# Fitting a nanobody to a helical face of L-rhamnose mutarotase

This site on L-rhamnose mutarotase from Phaeobacter sp. HF9A mixes nonpolar side chains with charged and polar ones. A binder has to cover the greasy patches while leaving each polar group either a partner or access to water.

Target sequence: MIQRVGRVIGIKPEGIARYKELHSKPWPEIIERLKERNIQNFSIFLREPENLLFSYWEYTGSDYEADFARNSEDQQSKEWWNITSSLQSPLDSKAKDDWWSPMEQVFFQE

Starting nanobody sequence: QVQLQESGGGLVQAGGSLRLSCAASGSISSLGVMGWYRQAPGKQREFVAISAGTYTFYAGSVKGRFTISRDNAKNTVYLQMNSLEPEDTAVYYCNVFFDFRDYWGQGTQVTVSA

Computed backbone of the complex, before any changes:
């Protein structure tokens, strides 16, 4: 069964241009890690002037914990996530341990 | 907790060079994102350069003229600015992103006269 994940976070105004540039030519290793984690249809939408990022992706694997644990130690992934995180601004309402805030899916039509 | 201390700003003629330094107190891993931003009068703060692990990146307007470097033993990041132009005039801010927290310096003025 495909798991569909929607998440939201703020973005620093001075980081918007850099964030767009990074995602216009993502590192090949990051794309490969997404494929290895059984992630597909990964999209990020930017809403200005509210400066919000909305992400959507689909997980098609059978062992989420194993798939995501394997890639957590990769140096290139850590560098990428540290850089992209440095441009983001978590919501005031985020849960204590969240960076991105999860969104409830309220509608899906195939 | 991280505190930042910037130095190296000043007045320089066009074509000249300056080197900015930013020392961070506290423990920062080599994966911390250290960088420089700048803000000219009447403009939004803009990205200049980032150093994170083996990754470095420059804004297009400074690429080839500015070089970011860091000394992890001293927790210090540098910005070597060469071939300065009047358009580089701004307050330059050191930024460190570490453990999901941002730290900013007070800023140092760079003024490039024609």
């Amino acid at each position: 069964m495909i798991q569909r994940v929607g998440r939201v976070i703020g973005i620093k105004p001075e980081g918007i241009a850099r964030y767009k540039e990074l995602h216009s030519k993502p590192w090949p290793e990051i794309i490969e890690r997404l494929k290895e984690r059984n992630i597909q249809n990964f999209s990020i939408f930017l809403r200005e002037p509210e400066n919000l990022l909305f992400s959507y992706w689909e997980y098609t694997g059978s062992d989420y914990e194993a798939d995501f644990a394997r890639n957590s130690e990769d140096q290139q992934s850590k560098e990428w996530w540290n850089i992209t995180s440095s441009l983001q601004s978590p919501l005031d309402s985020k849960a204590k341990d969240d960076w991105w805030s999860p969104m409830e899916q309220v509608f899906f039509q195939e | 907790q991280v505190q930042l201390q910037e130095s190296g700003g000043g007045l320089v003629q066009a074509g000249g060079s300056l080197r900015l330094s930013c020392a961070a107190s506290g423990s920062i891993s080599s994966l911390g994102v250290m960088g420089w931003y700048r803000q000219a009068p009447g403009k939004q703060r803009e990205f200049v350069a980032i150093s994170a692990g083996t990754y470095t990146f420059y804004a297009g307007s400074v690429k080839g003229r500015f070089t970011i470097s860091r000394d992890n033993a001293k927790n210090t990041v540098y910005l070597q600015m060469n071939s300065l132009e009047p358009e580089d005039t701004a307050v330059y801010y050191c930024n460190v992103f570490f453990d999901f927290r941002d730290y900013w310096g007070q800023g140092t003025q760079v003024t490039v006269s024609a």

All structures here, and all effects on binding, are computed rather than measured.

In the starting model, the binder's CDR1 and CDR2 meet a target helix bearing Lys78, Glu79, Asn82, Ile83 and Ser86. CDR2 also reaches target Arg18, while framework Tyr37 and Phe47 touch target Glu14 and Arg18. CDR3 covers target Ser85 and Trp99 and forms a salt bridge with target Lys12. Each variant is made from and compared with the reference, the best design so far.

## 1. L31M

The L31M variant shows poorer predicted binding. In CDR1, Leu31 lies against target Lys78, and its backbone hydrogen-bonds to target Asn82. Flexible methionine may cost more to hold in place, but the variant has no reliable pose to confirm this.

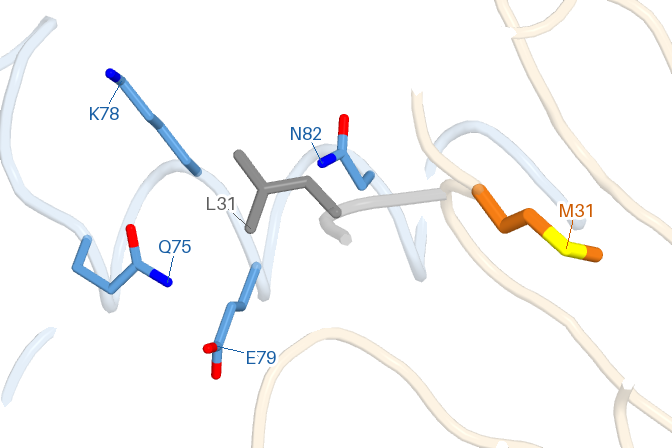
L31M is overlaid on the reference pose, with the old side chain gray, the new one orange, and target residues including Lys78 and Asn82 blue. Each close-up shows one of several predicted models, with close polar atoms joined by dashes; the text follows the consensus of the predictions, so the two can differ.

## 2. Y55F

The Y55F change is predicted to hurt binding. Tyr55 in CDR2 touches target Trp27 and Ile83 and hydrogen-bonds to Arg18. Phenylalanine keeps the ring but lacks the hydroxyl, so losing that bond is the likely cost, although the new pose is uncertain.

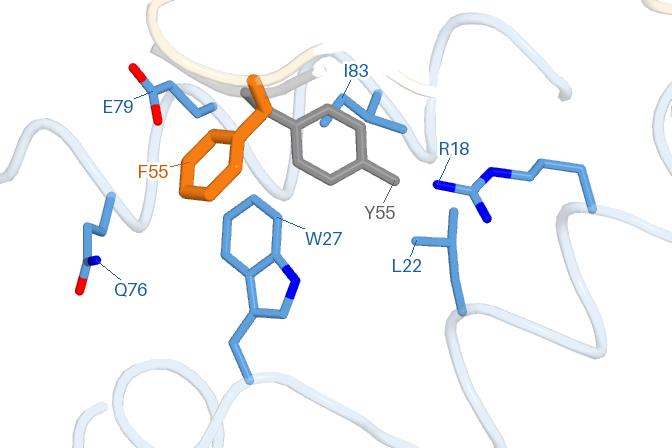
Y55F is shown with target Arg18, Trp27 and Ile83.

## 3. V33L

With V33L, predicted binding goes down. Val33 in CDR1 nestles against target Asn82, Ile83 and Ser86. Leucine's contacts are unresolved, but its extra carbon may be too much so close to the helix.

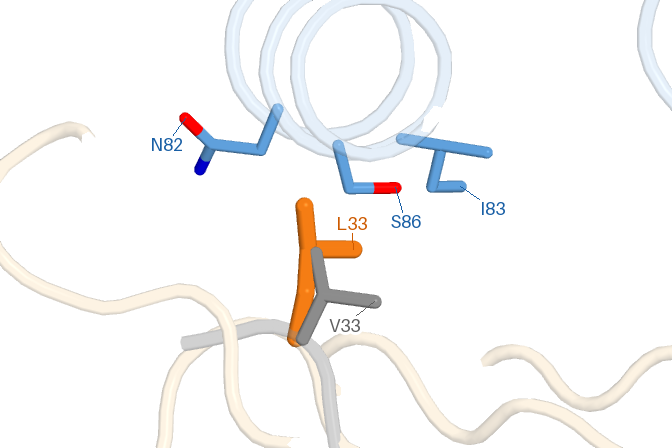
V33L is overlaid on the reference pose beside target Asn82, Ile83 and Ser86.

## 4. F57I

For F57I, the prediction is worse binding. Phe57 in CDR2 rests on target Arg18 and Glu21. Isoleucine branches close to the backbone and may fit more awkwardly than a flat ring, though no dependable pose emerges.

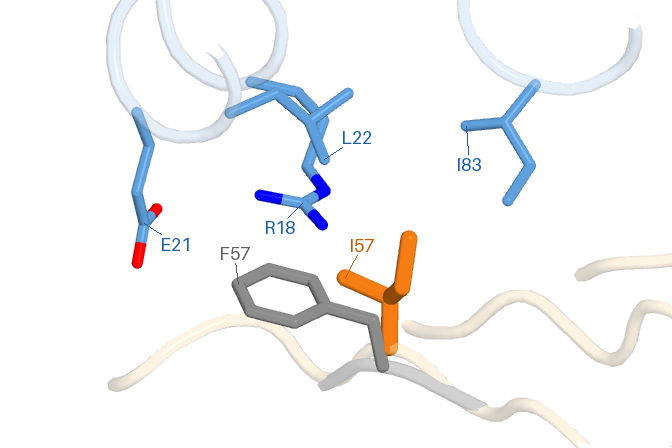
F57I is overlaid on the reference pose beside target Arg18 and Glu21.

## 5. L31Y

The L31Y variant shows poorer computed binding. A large, polar-tipped ring may fit against target Lys78 less well than leucine does, but its placement is uncertain. The starting design remains the reference.

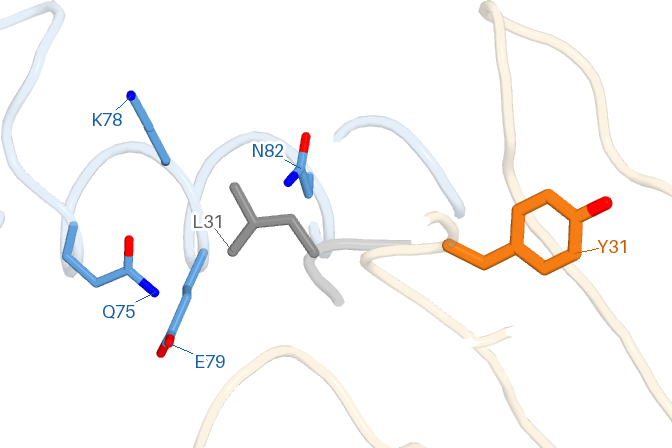
L31Y is overlaid on the reference pose beside target Lys78 and Asn82.

## 6. L31M, G53L, F98Y and F100R

Together, L31M, G53L, F98Y and F100R are predicted to help binding, and all four enter the reference. Where Gly53 in CDR2 only grazes target Glu79, Leu53 lies against Gln75 and Glu79 and bonds to the latter through its backbone. Binder Met31 keeps leucine's contacts and, like Ala52, gains one with target Glu79. In CDR3, Arg100 retains target Trp99 but loses Ser85, while position 98 makes no lasting contact before or after.

Since L31M alone is unfavorable, fuller coverage of the helix by Leu53 is a plausible explanation, but no variant isolates it.

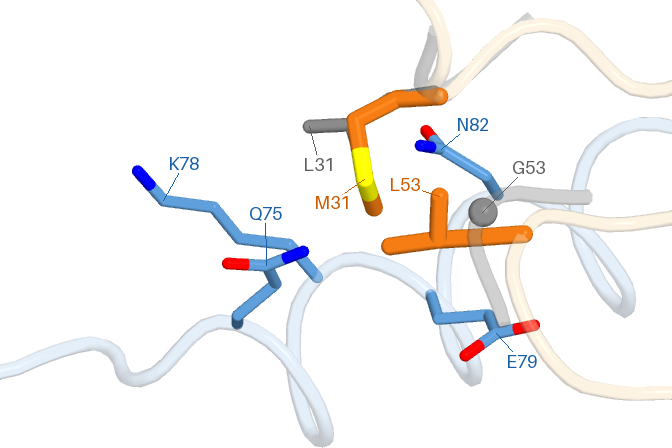
L31M and G53L are shown with target Gln75, Lys78, Glu79 and Asn82.

## 7. L53T, F57L, F97E and R100Y

With L53T, F57L, F97E and R100Y, predicted binding falls sharply, and no trustworthy pose remains. Phe97 in CDR3 covers target Ser85, Ser86 and Trp99, where glutamate could bury an unpaired charge. The other changes alter residues touching target Glu79, Arg18 and Trp99, so the cost may be shared.

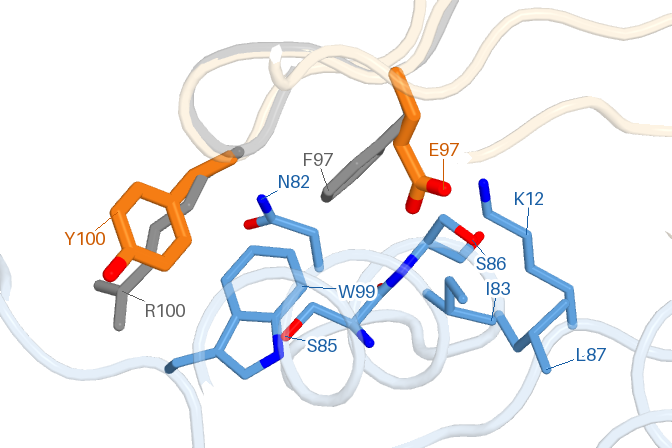
F97E and R100Y are overlaid on the reference pose near target Ser85, Ser86 and Trp99.

## 8. I50E, A52K and F57K

For I50E, A52K and F57K, the prediction is far worse binding. In the reference CDR2, Ile50 and Phe57 touch target Arg18, and Ala52 touches target Glu79 and Ile83. The new arrangement is unresolved, but lysine could crowd the helix at 52 and repel Arg18 at 57.

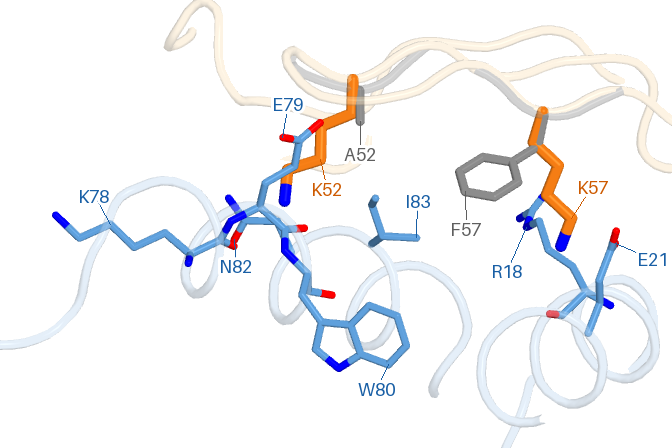
A52K and F57K are overlaid on the reference pose near target Arg18, Glu79 and Ile83.

## 9. F57G

The F57G variant shows far better predicted binding and becomes the reference. Without the ring, position 57 only brushes target Arg18, but the backbone of binder Tyr58 now hydrogen-bonds to that arginine. Glycine probably provides the room or flexibility for this approach. A side chain can touch the target and still obstruct a better interaction.

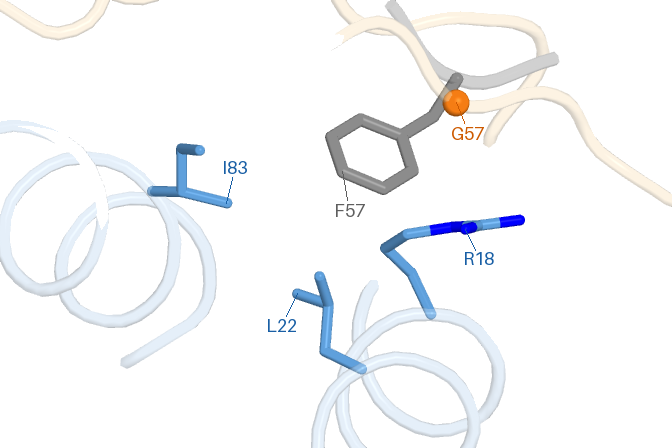
F57G is shown with target Arg18, Leu22 and Ile83.

## 10. A52P, Y55V, G57L and F97K

Together, A52P, Y55V, G57L and F97K are predicted to hurt binding greatly. The complex cannot be placed reliably, and several causes are plausible. Valine lacks Tyr55's hydroxyl for target Arg18 and its ring for target Leu22, Trp27 and Ile83. Leucine refills position 57, proline constrains CDR2, and lysine replaces the ring against target Trp99 with a charge.

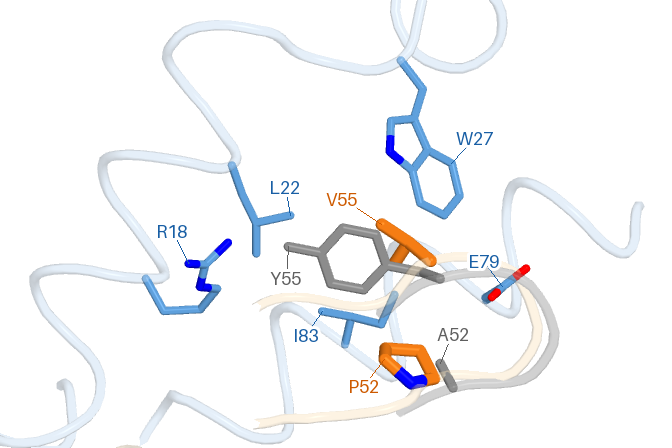
Y55V and A52P are overlaid on the reference pose near target Arg18, Trp27 and Ile83.

## 11. A52H, T54G, F97L and D102Y

With A52H, T54G, F97L and D102Y, computed binding drops steeply. Glycine cannot make Thr54's side-chain hydrogen bond to target Glu79, nor tyrosine Asp102's salt bridge with target Lys12. Histidine adds bulk near target Ile83, and position 97 loses its ring. The pose is uncertain, and these effects cannot be separated.

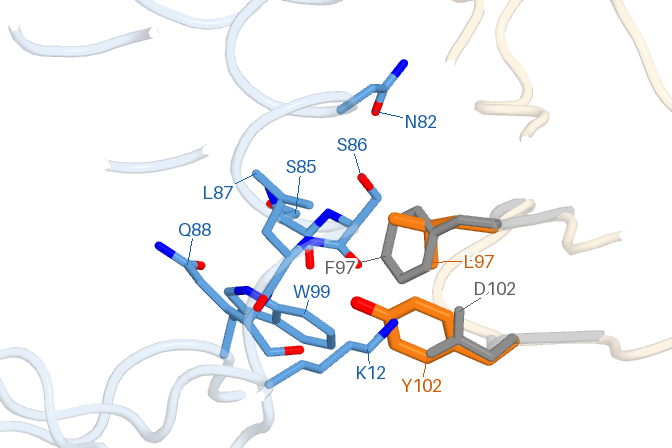
F97L and D102Y are overlaid on the reference pose near target Lys12, Ser86 and Trp99.

## 12. L53G, T54K, Y55F and R100Y

For L53G, T54K, Y55F and R100Y, the prediction is far worse binding. CDR2 loses the leucine against target Glu79 and the hydroxyls that bond to Glu79 and Arg18, while target Trp99 is offered a different partner. Those losses may loosen the loop, but no reliable structure shows it.

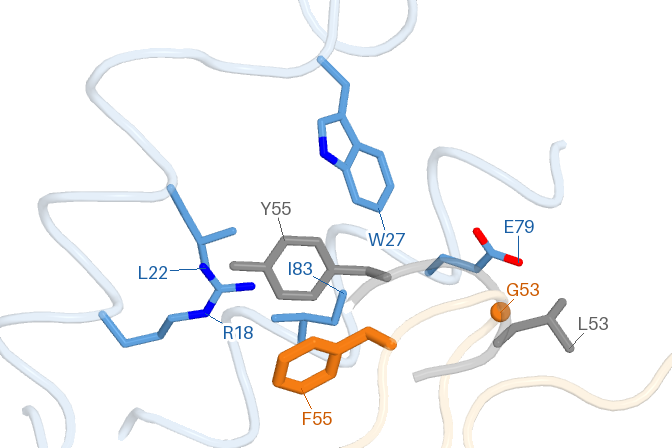
Y55F and L53G are shown with target Arg18, Trp27, Glu79 and Ile83.

## 13. G32S, Y58D and D102E

The G32S, Y58D and D102E variant shows better predicted binding and becomes the reference. Ser32, like glycine, makes no persistent contact. Asp58 keeps the backbone bond to target Arg18, and Glu102 keeps the salt bridge with target Lys12.

Elsewhere, framework Gln44 meets target Pro13, the backbone of binder Asp99 bonds to target Asn82, and binder Arg100 bonds to the backbone of target Asp97. Leu53 loses its packing against target Glu79. Glutamate's longer reach or the added negative charge near Arg18 may help, but the contacts single out no cause.

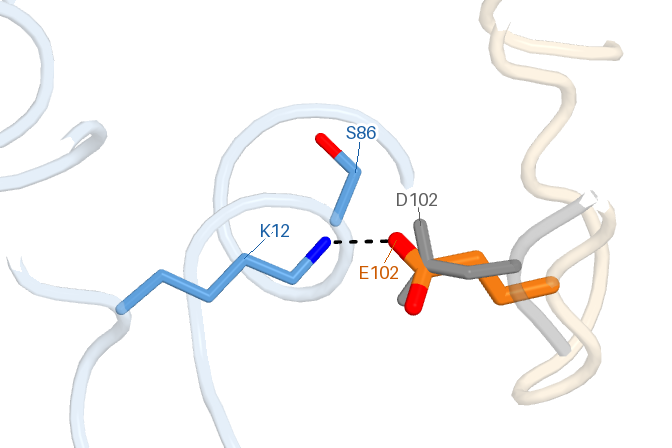
D102E is shown with target Lys12 and Ser86.

## 14. G57W, N95A and F97L

Together, G57W, N95A and F97L are predicted to hurt binding greatly. Trp57 lies against target Arg18, which loses both its bond from binder Asp58 and its contact with Phe47, suggesting that bulk again obstructs this region.

Leu97 keeps phenylalanine's partners and adds target Asn82, while position 95 still makes no steady contact. Phe47 now touches target Gly15 and Leu87, and Tyr37 bonds to target Lys12, but these gains evidently do not compensate.

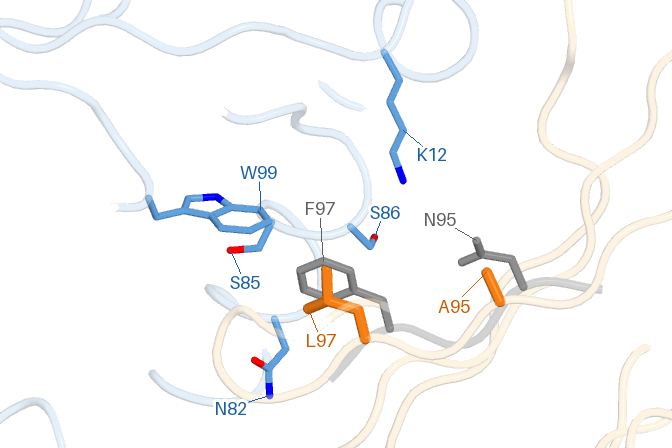
F97L and N95A are shown with target Asn82, Ser85, Ser86 and Trp99.

## 15. M31N, V33N, D99A and R100N

With M31N, V33N, D99A and R100N, predicted binding goes down. Asn31 trades packing against target Gln75, Lys78 and Glu79 for hydrogen bonds to Gln75 and Asn82. Asn33 also bonds to target Asn82 but loses Ser86. Ala99 keeps its backbone bond, whereas Asn100 loses the bond to target Asp97. The new hydrogen bonds may simply replace bonds to water, too little to repay the lost contacts.

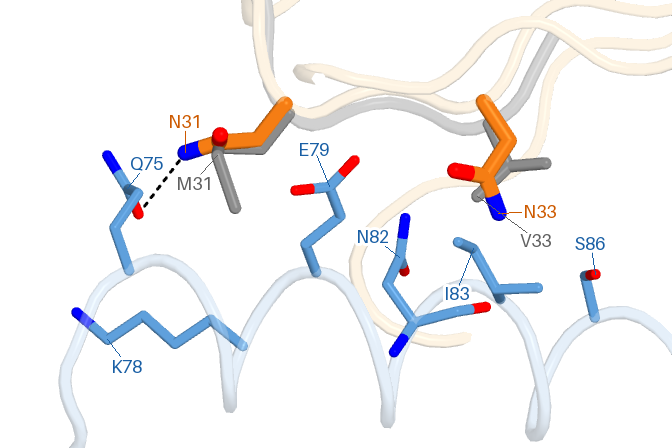
V33N and M31N are shown with target Gln75, Asn82, Ile83 and Ser86.

## 16. G57F

For G57F, the prediction is far worse binding. The restored ring contacts target Arg18 and Glu21, and nothing is lost elsewhere, so contacts alone do not explain the result. Backbone strain or a hindered arginine is possible. Exchanges in both directions now favor glycine over phenylalanine.

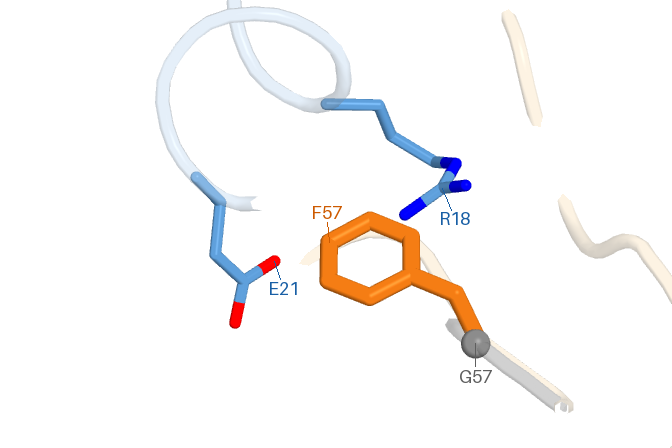
G57F is shown with target Arg18 and Glu21.

## 17. D58W, F97I and R100M

The D58W, F97I and R100M variant shows far poorer predicted binding. Ile97 no longer reaches target Trp99, and Met100 cannot bond to target Asp97. Trp58 keeps the backbone bond to target Arg18 but lacks a complementary charge. Framework contacts with target Pro13 and Arg18 also disappear, suggesting damage across the interface.

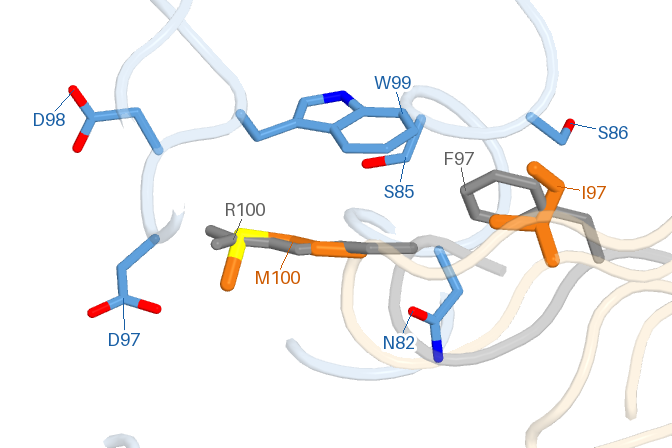
F97I and R100M are shown with target Ser85, Ser86, Asp97 and Trp99.

## What this target wants

The best design is variant 13, predicted to bind far better than the start, with a confidently modelled interface. It carries L31M, G32S, G53L, F57G, Y58D, F98Y, F100R and D102E.

Final sequence: QVQLQESGGGLVQAGGSLRLSCAASGSISSMSVMGWYRQAPGKQREFVAISALTYTGDAGSVKGRFTISRDNAKNTVYLQMNSLEPEDTAVYYCNVFYDRREYWGQGTQVTVSA

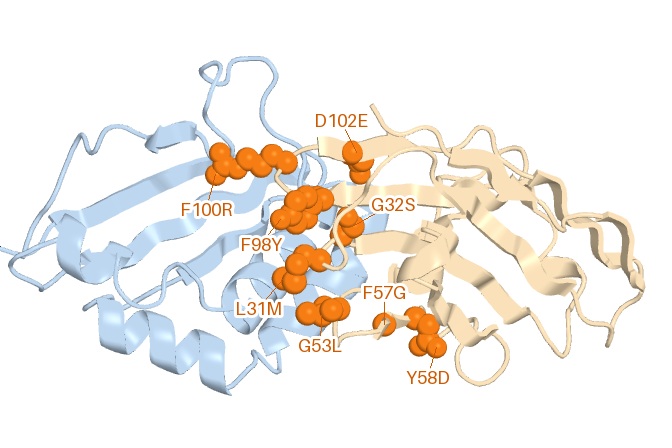
The final complex has the target in pale blue and the binder in pale orange, with side chains that differ from the start as orange spheres.

The clearest preferences come from single changes. Near target Arg18, the predictions favor glycine at binder position 57, with the backbone of 58 bonding to the arginine, and tyrosine at 55, supplying both ring and hydroxyl. Against target Ile83, they favor compact valine at 33.

Combined changes give less certain guidance. Along the target's Glu79 helix, the favored binder has a nonpolar chain at 31, small Ala52, Leu53 and hydrogen-bonding Thr54. Its CDR3 offers aromatic Phe97 to target Trp99, Arg100 to the backbone of target Asp97, and an acidic residue at 102 to target Lys12.

The predictions disfavor bulk at 57, loss of the Tyr55 hydroxyl, and combinations that enlarge Ala52, replace Phe97 or trade CDR1's nonpolar packing for polar groups.